Interviewer: The target is the response regulatory domain of EvgA, a DNA-binding transcriptional activator from Escherichia coli O6:H1.

Target sequence: NAIIIDDHPLAIAAIRNLLIKNDIEILAELTEGGSAVQRVETLKPDIVIIDVDIPGVNGIQVLETLRKRQYSGIIIIVSAKNDHFYGKHCADAGANGFVSKKEGMNNIIAAIEAAK

Starting 79-residue minibinder: MSRAERRRAHLIELRERLLEMLRRFEEEGDKGSEEDIYSLRTLREQMEDDDFPDAPENIRLLDRLIELYEAAQAAEAAQ

This is the structural model for those sequences.
């Protein structure tokens, strides 16, 4: 099961559809970073999909906090900006994958499968 | 809720959102963003192999919005 953290309605729709098609249950869709860590700890998803550019606490900060608090699930970072170099930074911070929205969010499933 | 029921609910919600986006473009001049275009194209690609009865209407709306948003972004880039 999964939580989506993204404030862009169409991005949420695309990720939701992808997860439904792959039989991944969605526990919550969050539109800001401030409650994200608490919601992940309460709901205990297997997968968290986090947009970098979210209001409040940004997606990288959420990633870092979750790993500091020893969340062991799969974290996939997504970004609308052409920041291919974010992949290294996100991996170093503990993300299992990075997916560019420009290149297509369908790659999220491959990233999840690669993570184990 | 079954996978089919969740898929149909998603398609209905998507159609309503696409219609509202079109209305905002035509009536309010809301020309969207590059992120809107990326998401519309991902959604359009996801629908190419979709055999649900509601998919053709969403495909037409997605194609129309992509066309309008891309034209608007190109006009802004050209000044």

How does this design sit?

Designer: All the structures and binding effects we discuss are computed, and none is measured. Two binder helices lie against the target helix that runs from Pro9 to Lys21. The first reaches target Arg16, Ile20 and Asp23. The second covers target His8, Leu10 and Ala14 and extends to Lys101, Lys102 and Asn106. This design is our reference until a variant improves on it.

Interviewer: I only have budget for variants that improve binding. Does Arg6Met qualify?

Designer: It doesn't; predicted binding is flat, so the reference stays. On the binder's first helix, arginine and methionine both rest against target Ile20, which suggests that either side chain supplies enough nonpolar surface.

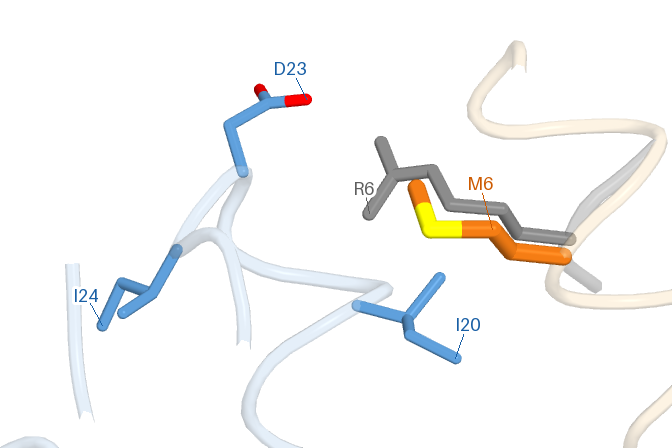
Arg6Met is shown near target Ile20, Asp23 and Ile24, with the old side chain gray, the new one orange and target residues blue. Throughout, dashed lines are the polar contacts of just the one model drawn; a bond that most other predictions lack is treated as absent in the text.

Interviewer: How does Glu35Tyr with Tyr38Gln look for binding?

Designer: Poor; predicted binding deteriorates sharply, and neither is kept. In the reference's second helix, Glu35 forms a salt bridge with target Lys101, while Tyr38 lies against target Lys101 and Lys102. The variant cannot be placed reliably on the target, so its contacts offer no explanation.

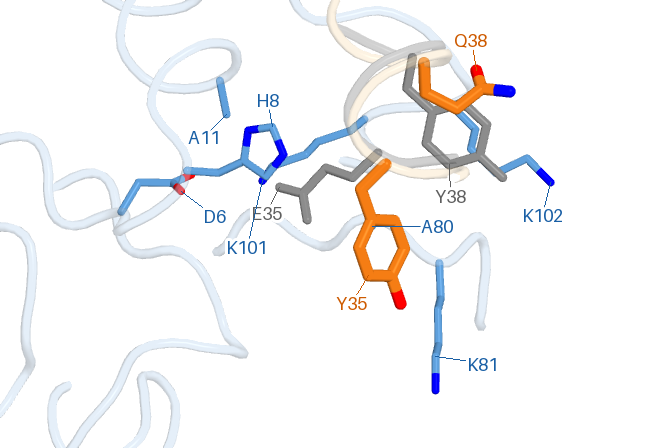
Glu35Tyr and Tyr38Gln are shown with target His8, Ala80, Lys101 and Lys102.

Interviewer: Is Ser33Thr likely to hurt the interaction?

Designer: No, it is expected to stay about the same, and serine remains. Either residue in this binder loop only grazes target His8, so the extra methyl group probably has little to press against.

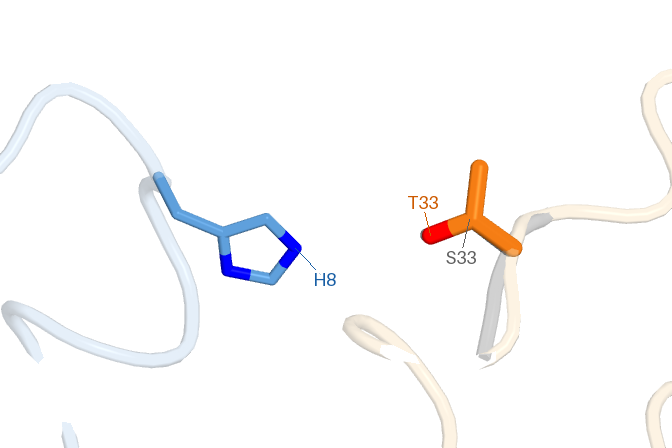
Ser33Thr is shown with target His8.

Interviewer: Would you keep the Glu35Gln variant or drop it?

Designer: Either way; modelled binding hardly shifts, so glutamate stays. Glutamine replaces the salt bridge to target Lys101 with a hydrogen bond, but also removes a negative charge near target Asp6 and Asp51. Lost attraction and relieved repulsion may cancel.

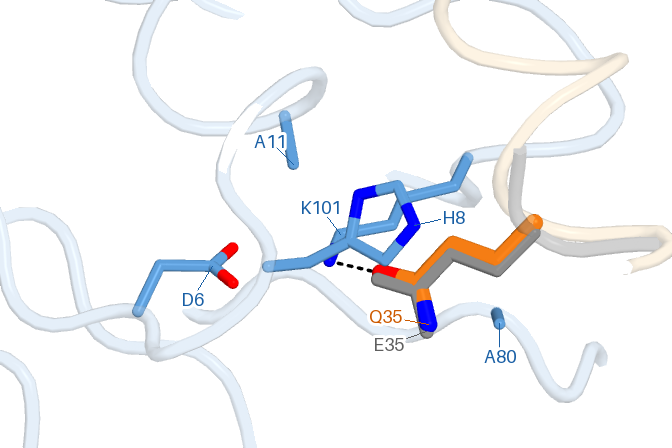
Glu35Gln is shown with target Asp6, His8, Ala80 and Lys101.

Interviewer: What does Arg7Met do to binding?

Designer: It strengthens predicted binding and becomes the reference. Arginine at this first-helix position scarcely reaches target Asn17 and Ile20, whereas methionine settles against both and against Lys21. A flexible, uncharged side chain plausibly suits a patch that combines isoleucine with a positive lysine. Binder His10 also gains a hydrogen bond to target Arg16, but that appears with Arg6Met and Glu35Gln too, without benefit.

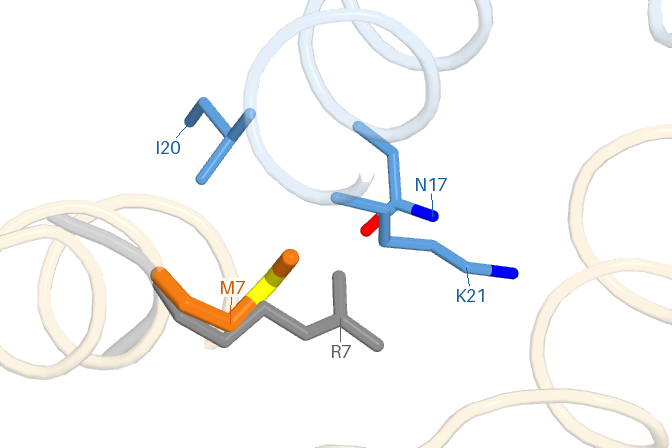
Arg7Met is shown with target Asn17, Ile20 and Lys21.

Interviewer: Does Glu35Thr earn a place in my budget?

Designer: It doesn't; computed binding is level, and the reference stands. The shorter threonine still touches target His8 but loses Ala80 and the Lys101 salt bridge. As with glutamine, removing charge near the target's aspartates may compensate.

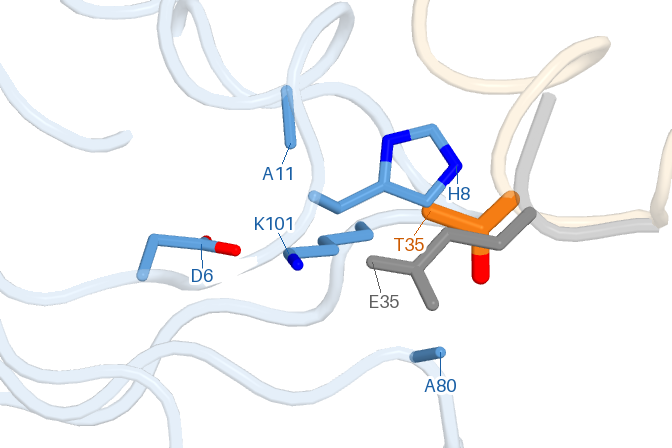
Glu35Thr is shown with target Asp6, His8, Ala80 and Lys101.

Interviewer: How does Glu45Gln look?

Designer: Unremarkable, with predicted binding essentially unchanged, so it isn't adopted. Glu45, on the binder's second helix, hydrogen bonds to target Asn106, while glutamine only brushes it. That bond seems to contribute little.

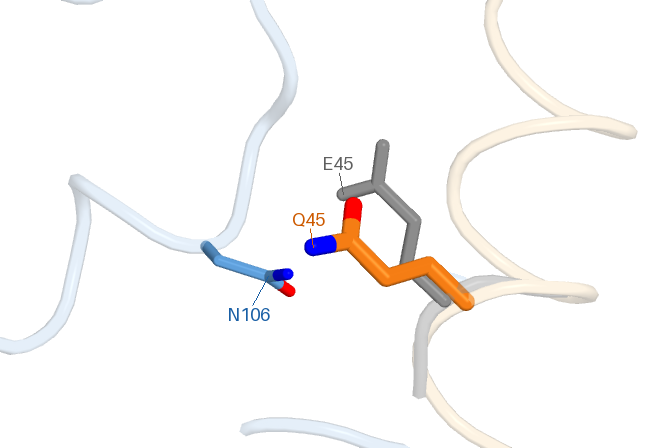
Glu45Gln is shown with target Asn106.

Interviewer: Could Ser39Leu with Ala55Val hurt the interaction?

Designer: No, the pair is predicted to help, and both enter the reference. On the second helix, binder Ser39 touches target Leu10 and hydrogen bonds to the backbone of Ala11. Leucine gives up that bond and nestles against target His8, Leu10 and Ala11. Binder Asp50 also gains a salt bridge to target Lys21. Position 55, on the third helix, has no lasting target contact before or after. Nonpolar burial by leucine is a plausible cause, though the pair doesn't isolate it.

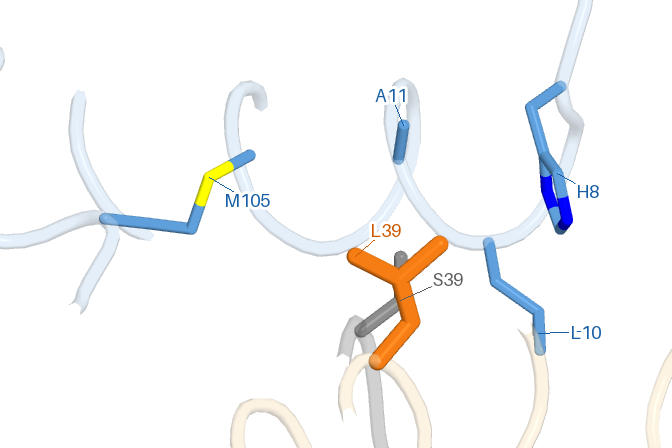
Ser39Leu is shown with target His8, Leu10, Ala11 and Met105.

Interviewer: Would you keep or drop Met7Arg with Leu39Thr?

Designer: Drop it; modelled binding suffers badly. Arginine retains target Ile20 but loses Lys21, and threonine retains target His8 and Leu10 but loses Ala11. The salt bridge from binder Asp50 to target Lys21 goes too. Both positions become more polar and probably fit less snugly, although their shares of the loss are unknown.

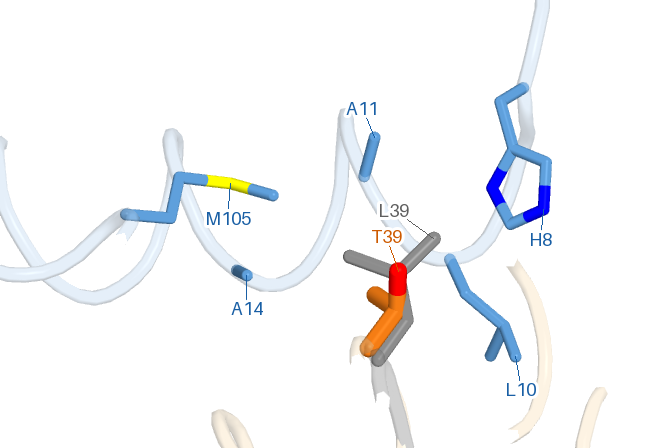
Leu39Thr is shown with target His8, Leu10, Ala11, Ala14 and Met105.

Interviewer: What do Glu35Arg and Leu39Arg do together?

Designer: They weaken predicted binding, so both are discarded. Binder position 35 loses its contact with target His8 and its salt bridge to Lys101. Binder Arg39 still meets target His8 and Leu10, but loses Ala11 and brings positive charge near Lys101. Trading attraction for repulsion may outweigh the new hydrogen bonds from binder Tyr38 to the target backbone.

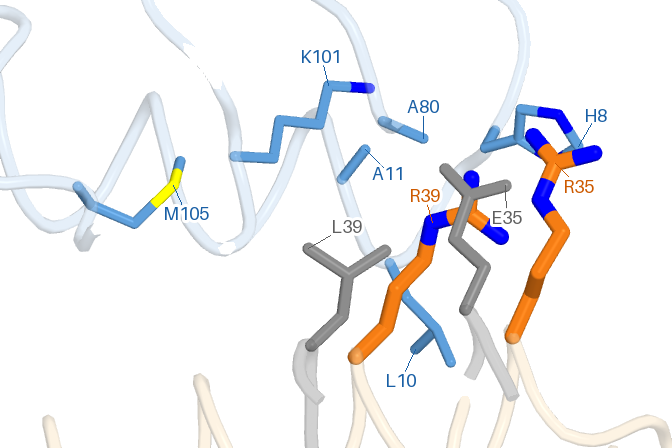
Leu39Arg and Glu35Arg are shown with target His8, Leu10, Ala11 and Lys101.

Interviewer: Does Tyr38Trp with Asp50Gln qualify for my budget?

Designer: It qualifies; predicted binding goes up, making this the reference. Tyrosine lies against target Lys101 and Lys102, whereas tryptophan spans Ala80 and Lys102. In a binder loop, position 50 exchanges its salt bridge to target Lys21 for a hydrogen bond to Asn17. The broader ring may cover its patch better, and glutamine's amide may suit the asparagine, but neither can be credited alone.

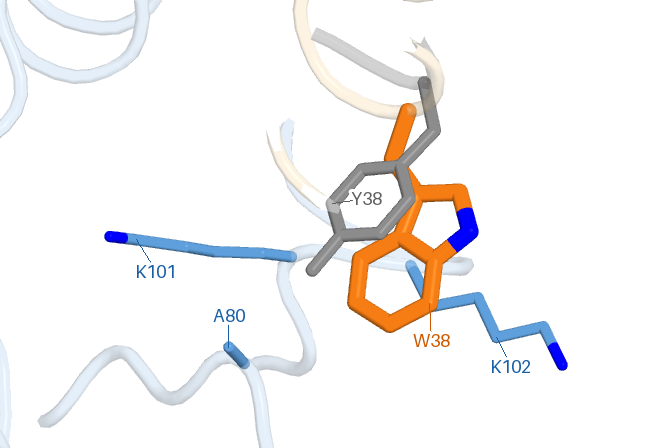
Tyr38Trp is shown with target Ala80, Lys101 and Lys102.

Interviewer: How does Asp36Ser look for binding?

Designer: Unremarkable; computed binding is about the same, and aspartate stays. This second-helix residue hydrogen bonds to target His8, while serine only skims His8 and Leu10. The bond may be worth little more than the bonds to water it replaces.

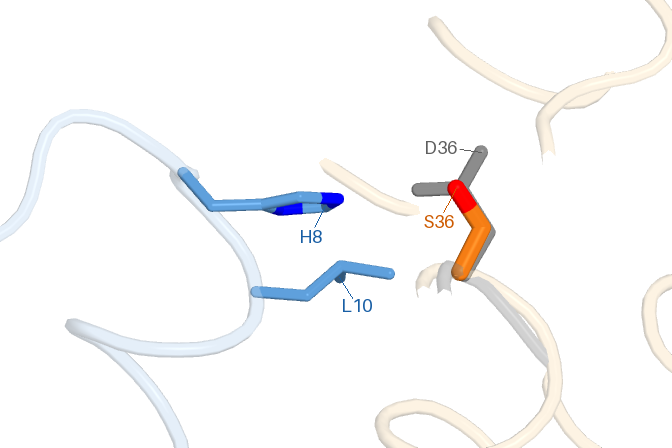
Asp36Ser is shown with target His8 and Leu10.

Interviewer: Is Glu45Gln likely to hurt in the present reference?

Designer: No, the modelled interaction stays much the same, and glutamate is retained. This time both side chains hydrogen bond to target Asn106, a neutral partner that needs no charge opposite it.

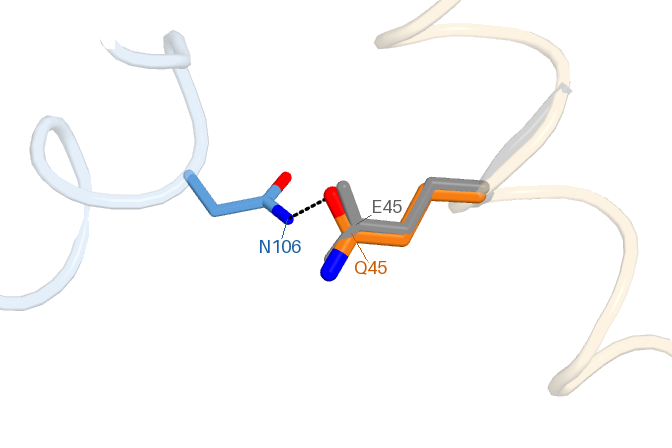
Glu45Gln is shown beside target Asn106.

Interviewer: Would you keep Phe25Ala with Asp54Gln?

Designer: It makes little difference to predicted binding, so the reference holds. These positions, on the binder's first and third helices, have no persistent contact with the target in either form, which probably explains the indifference.

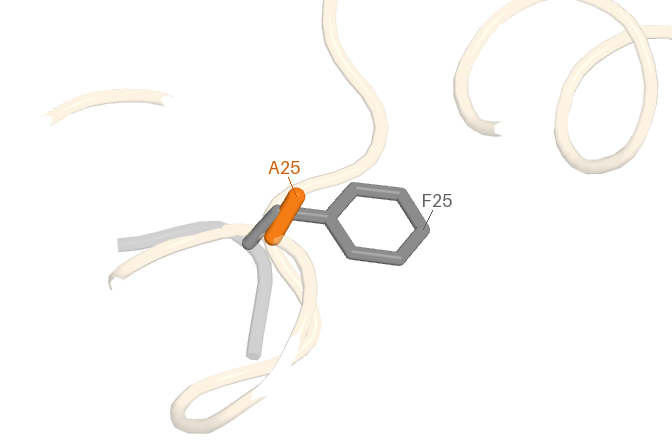
Phe25Ala is shown with no target residue near enough to draw.

Interviewer: What does Asp49Glu do to binding?

Designer: Nothing notable; predicted binding holds steady, and it isn't carried forward. On the second helix, aspartate hardly reaches target Lys21, while the longer glutamate forms a salt bridge with it. The cost of ordering two flexible, hydrated side chains may offset the attraction.

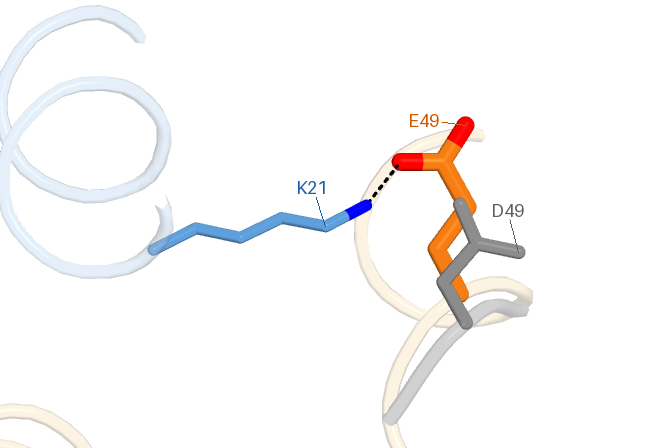
Asp49Glu is shown with target Lys21.

Interviewer: Is Arg17Leu with Met21Ile worth my budget?

Designer: It isn't; expected binding is flat, and neither is adopted. On the first helix, leucine keeps arginine's contact with target Pro9 and adds Leu10, while isoleucine touches target Leu10 just as methionine does. The second helix already covers that residue, perhaps leaving little to bury.

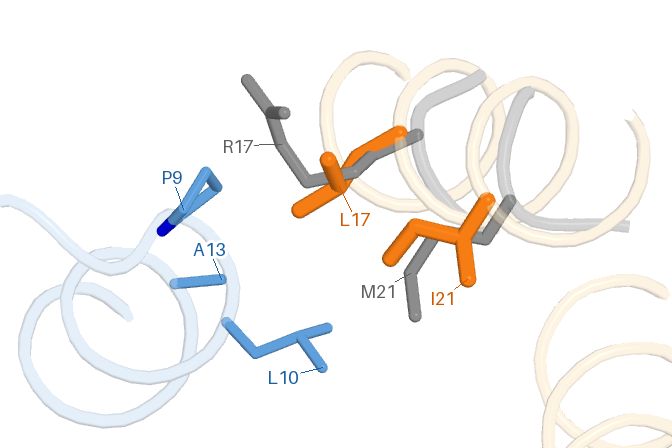
Arg17Leu and Met21Ile are shown with target Pro9, Leu10 and Ala13.

Interviewer: Which design comes out best overall?

Designer: The one carrying Arg7Met, Tyr38Trp, Ser39Leu, Asp50Gln and Ala55Val. Its predicted binding is far better than the starting design's, and its interface is modelled with confidence.

Final sequence: MSRAERMRAHLIELRERLLEMLRRFEEEGDKGSEEDIWLLRTLREQMEDQDFPDVPENIRLLDRLIELYEAAQAAEAAQ

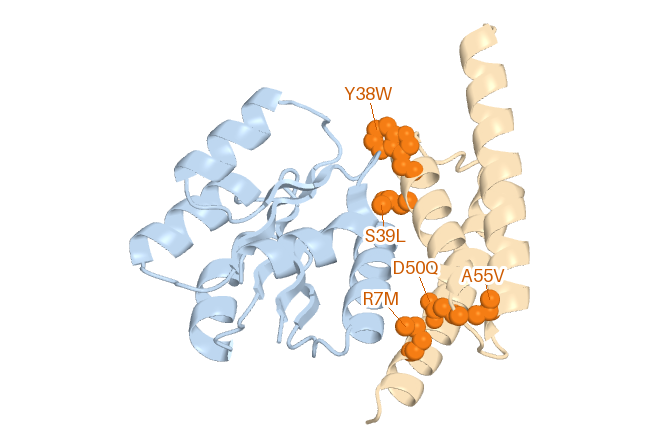
The final complex is shown with the target pale blue, the binder pale orange and the side chains that differ from the start as orange spheres.

Interviewer: What does this target want from a binder?

Designer: The predictions favor nonpolar side chains at both ends of the target's contact helix. The clearest case is methionine at binder position 7, against target Asn17, Ile20 and Lys21. Leucine at binder 39 sits among target His8, Leu10, Ala11, Lys101 and Met105, with binder Met21, Leu40 and Leu43 also surrounding target Leu10. The favored design adds tryptophan at 38, over target Ala80 and Lys102, and glutamine at 50, bonded to target Asn17. The support for 38, 39 and 50 comes only from paired substitutions.

Binder His10, Glu13 and Gln46 supply polar contacts to target Arg16, Asn17 and Asn106, though no variant probes them. Single changes to the polar contacts at binder 35, 36, 45 and 49 barely move predicted binding, so an extra hydrogen bond or salt bridge is no assurance of a gain.

The predictions disfavor arginine at binder 7, along with the combinations that put threonine or arginine at 39, or tyrosine at 35 with glutamine at 38. They favor keeping 7 and 39 hydrophobic and 38 aromatic, with no added positive charge beside target Lys101.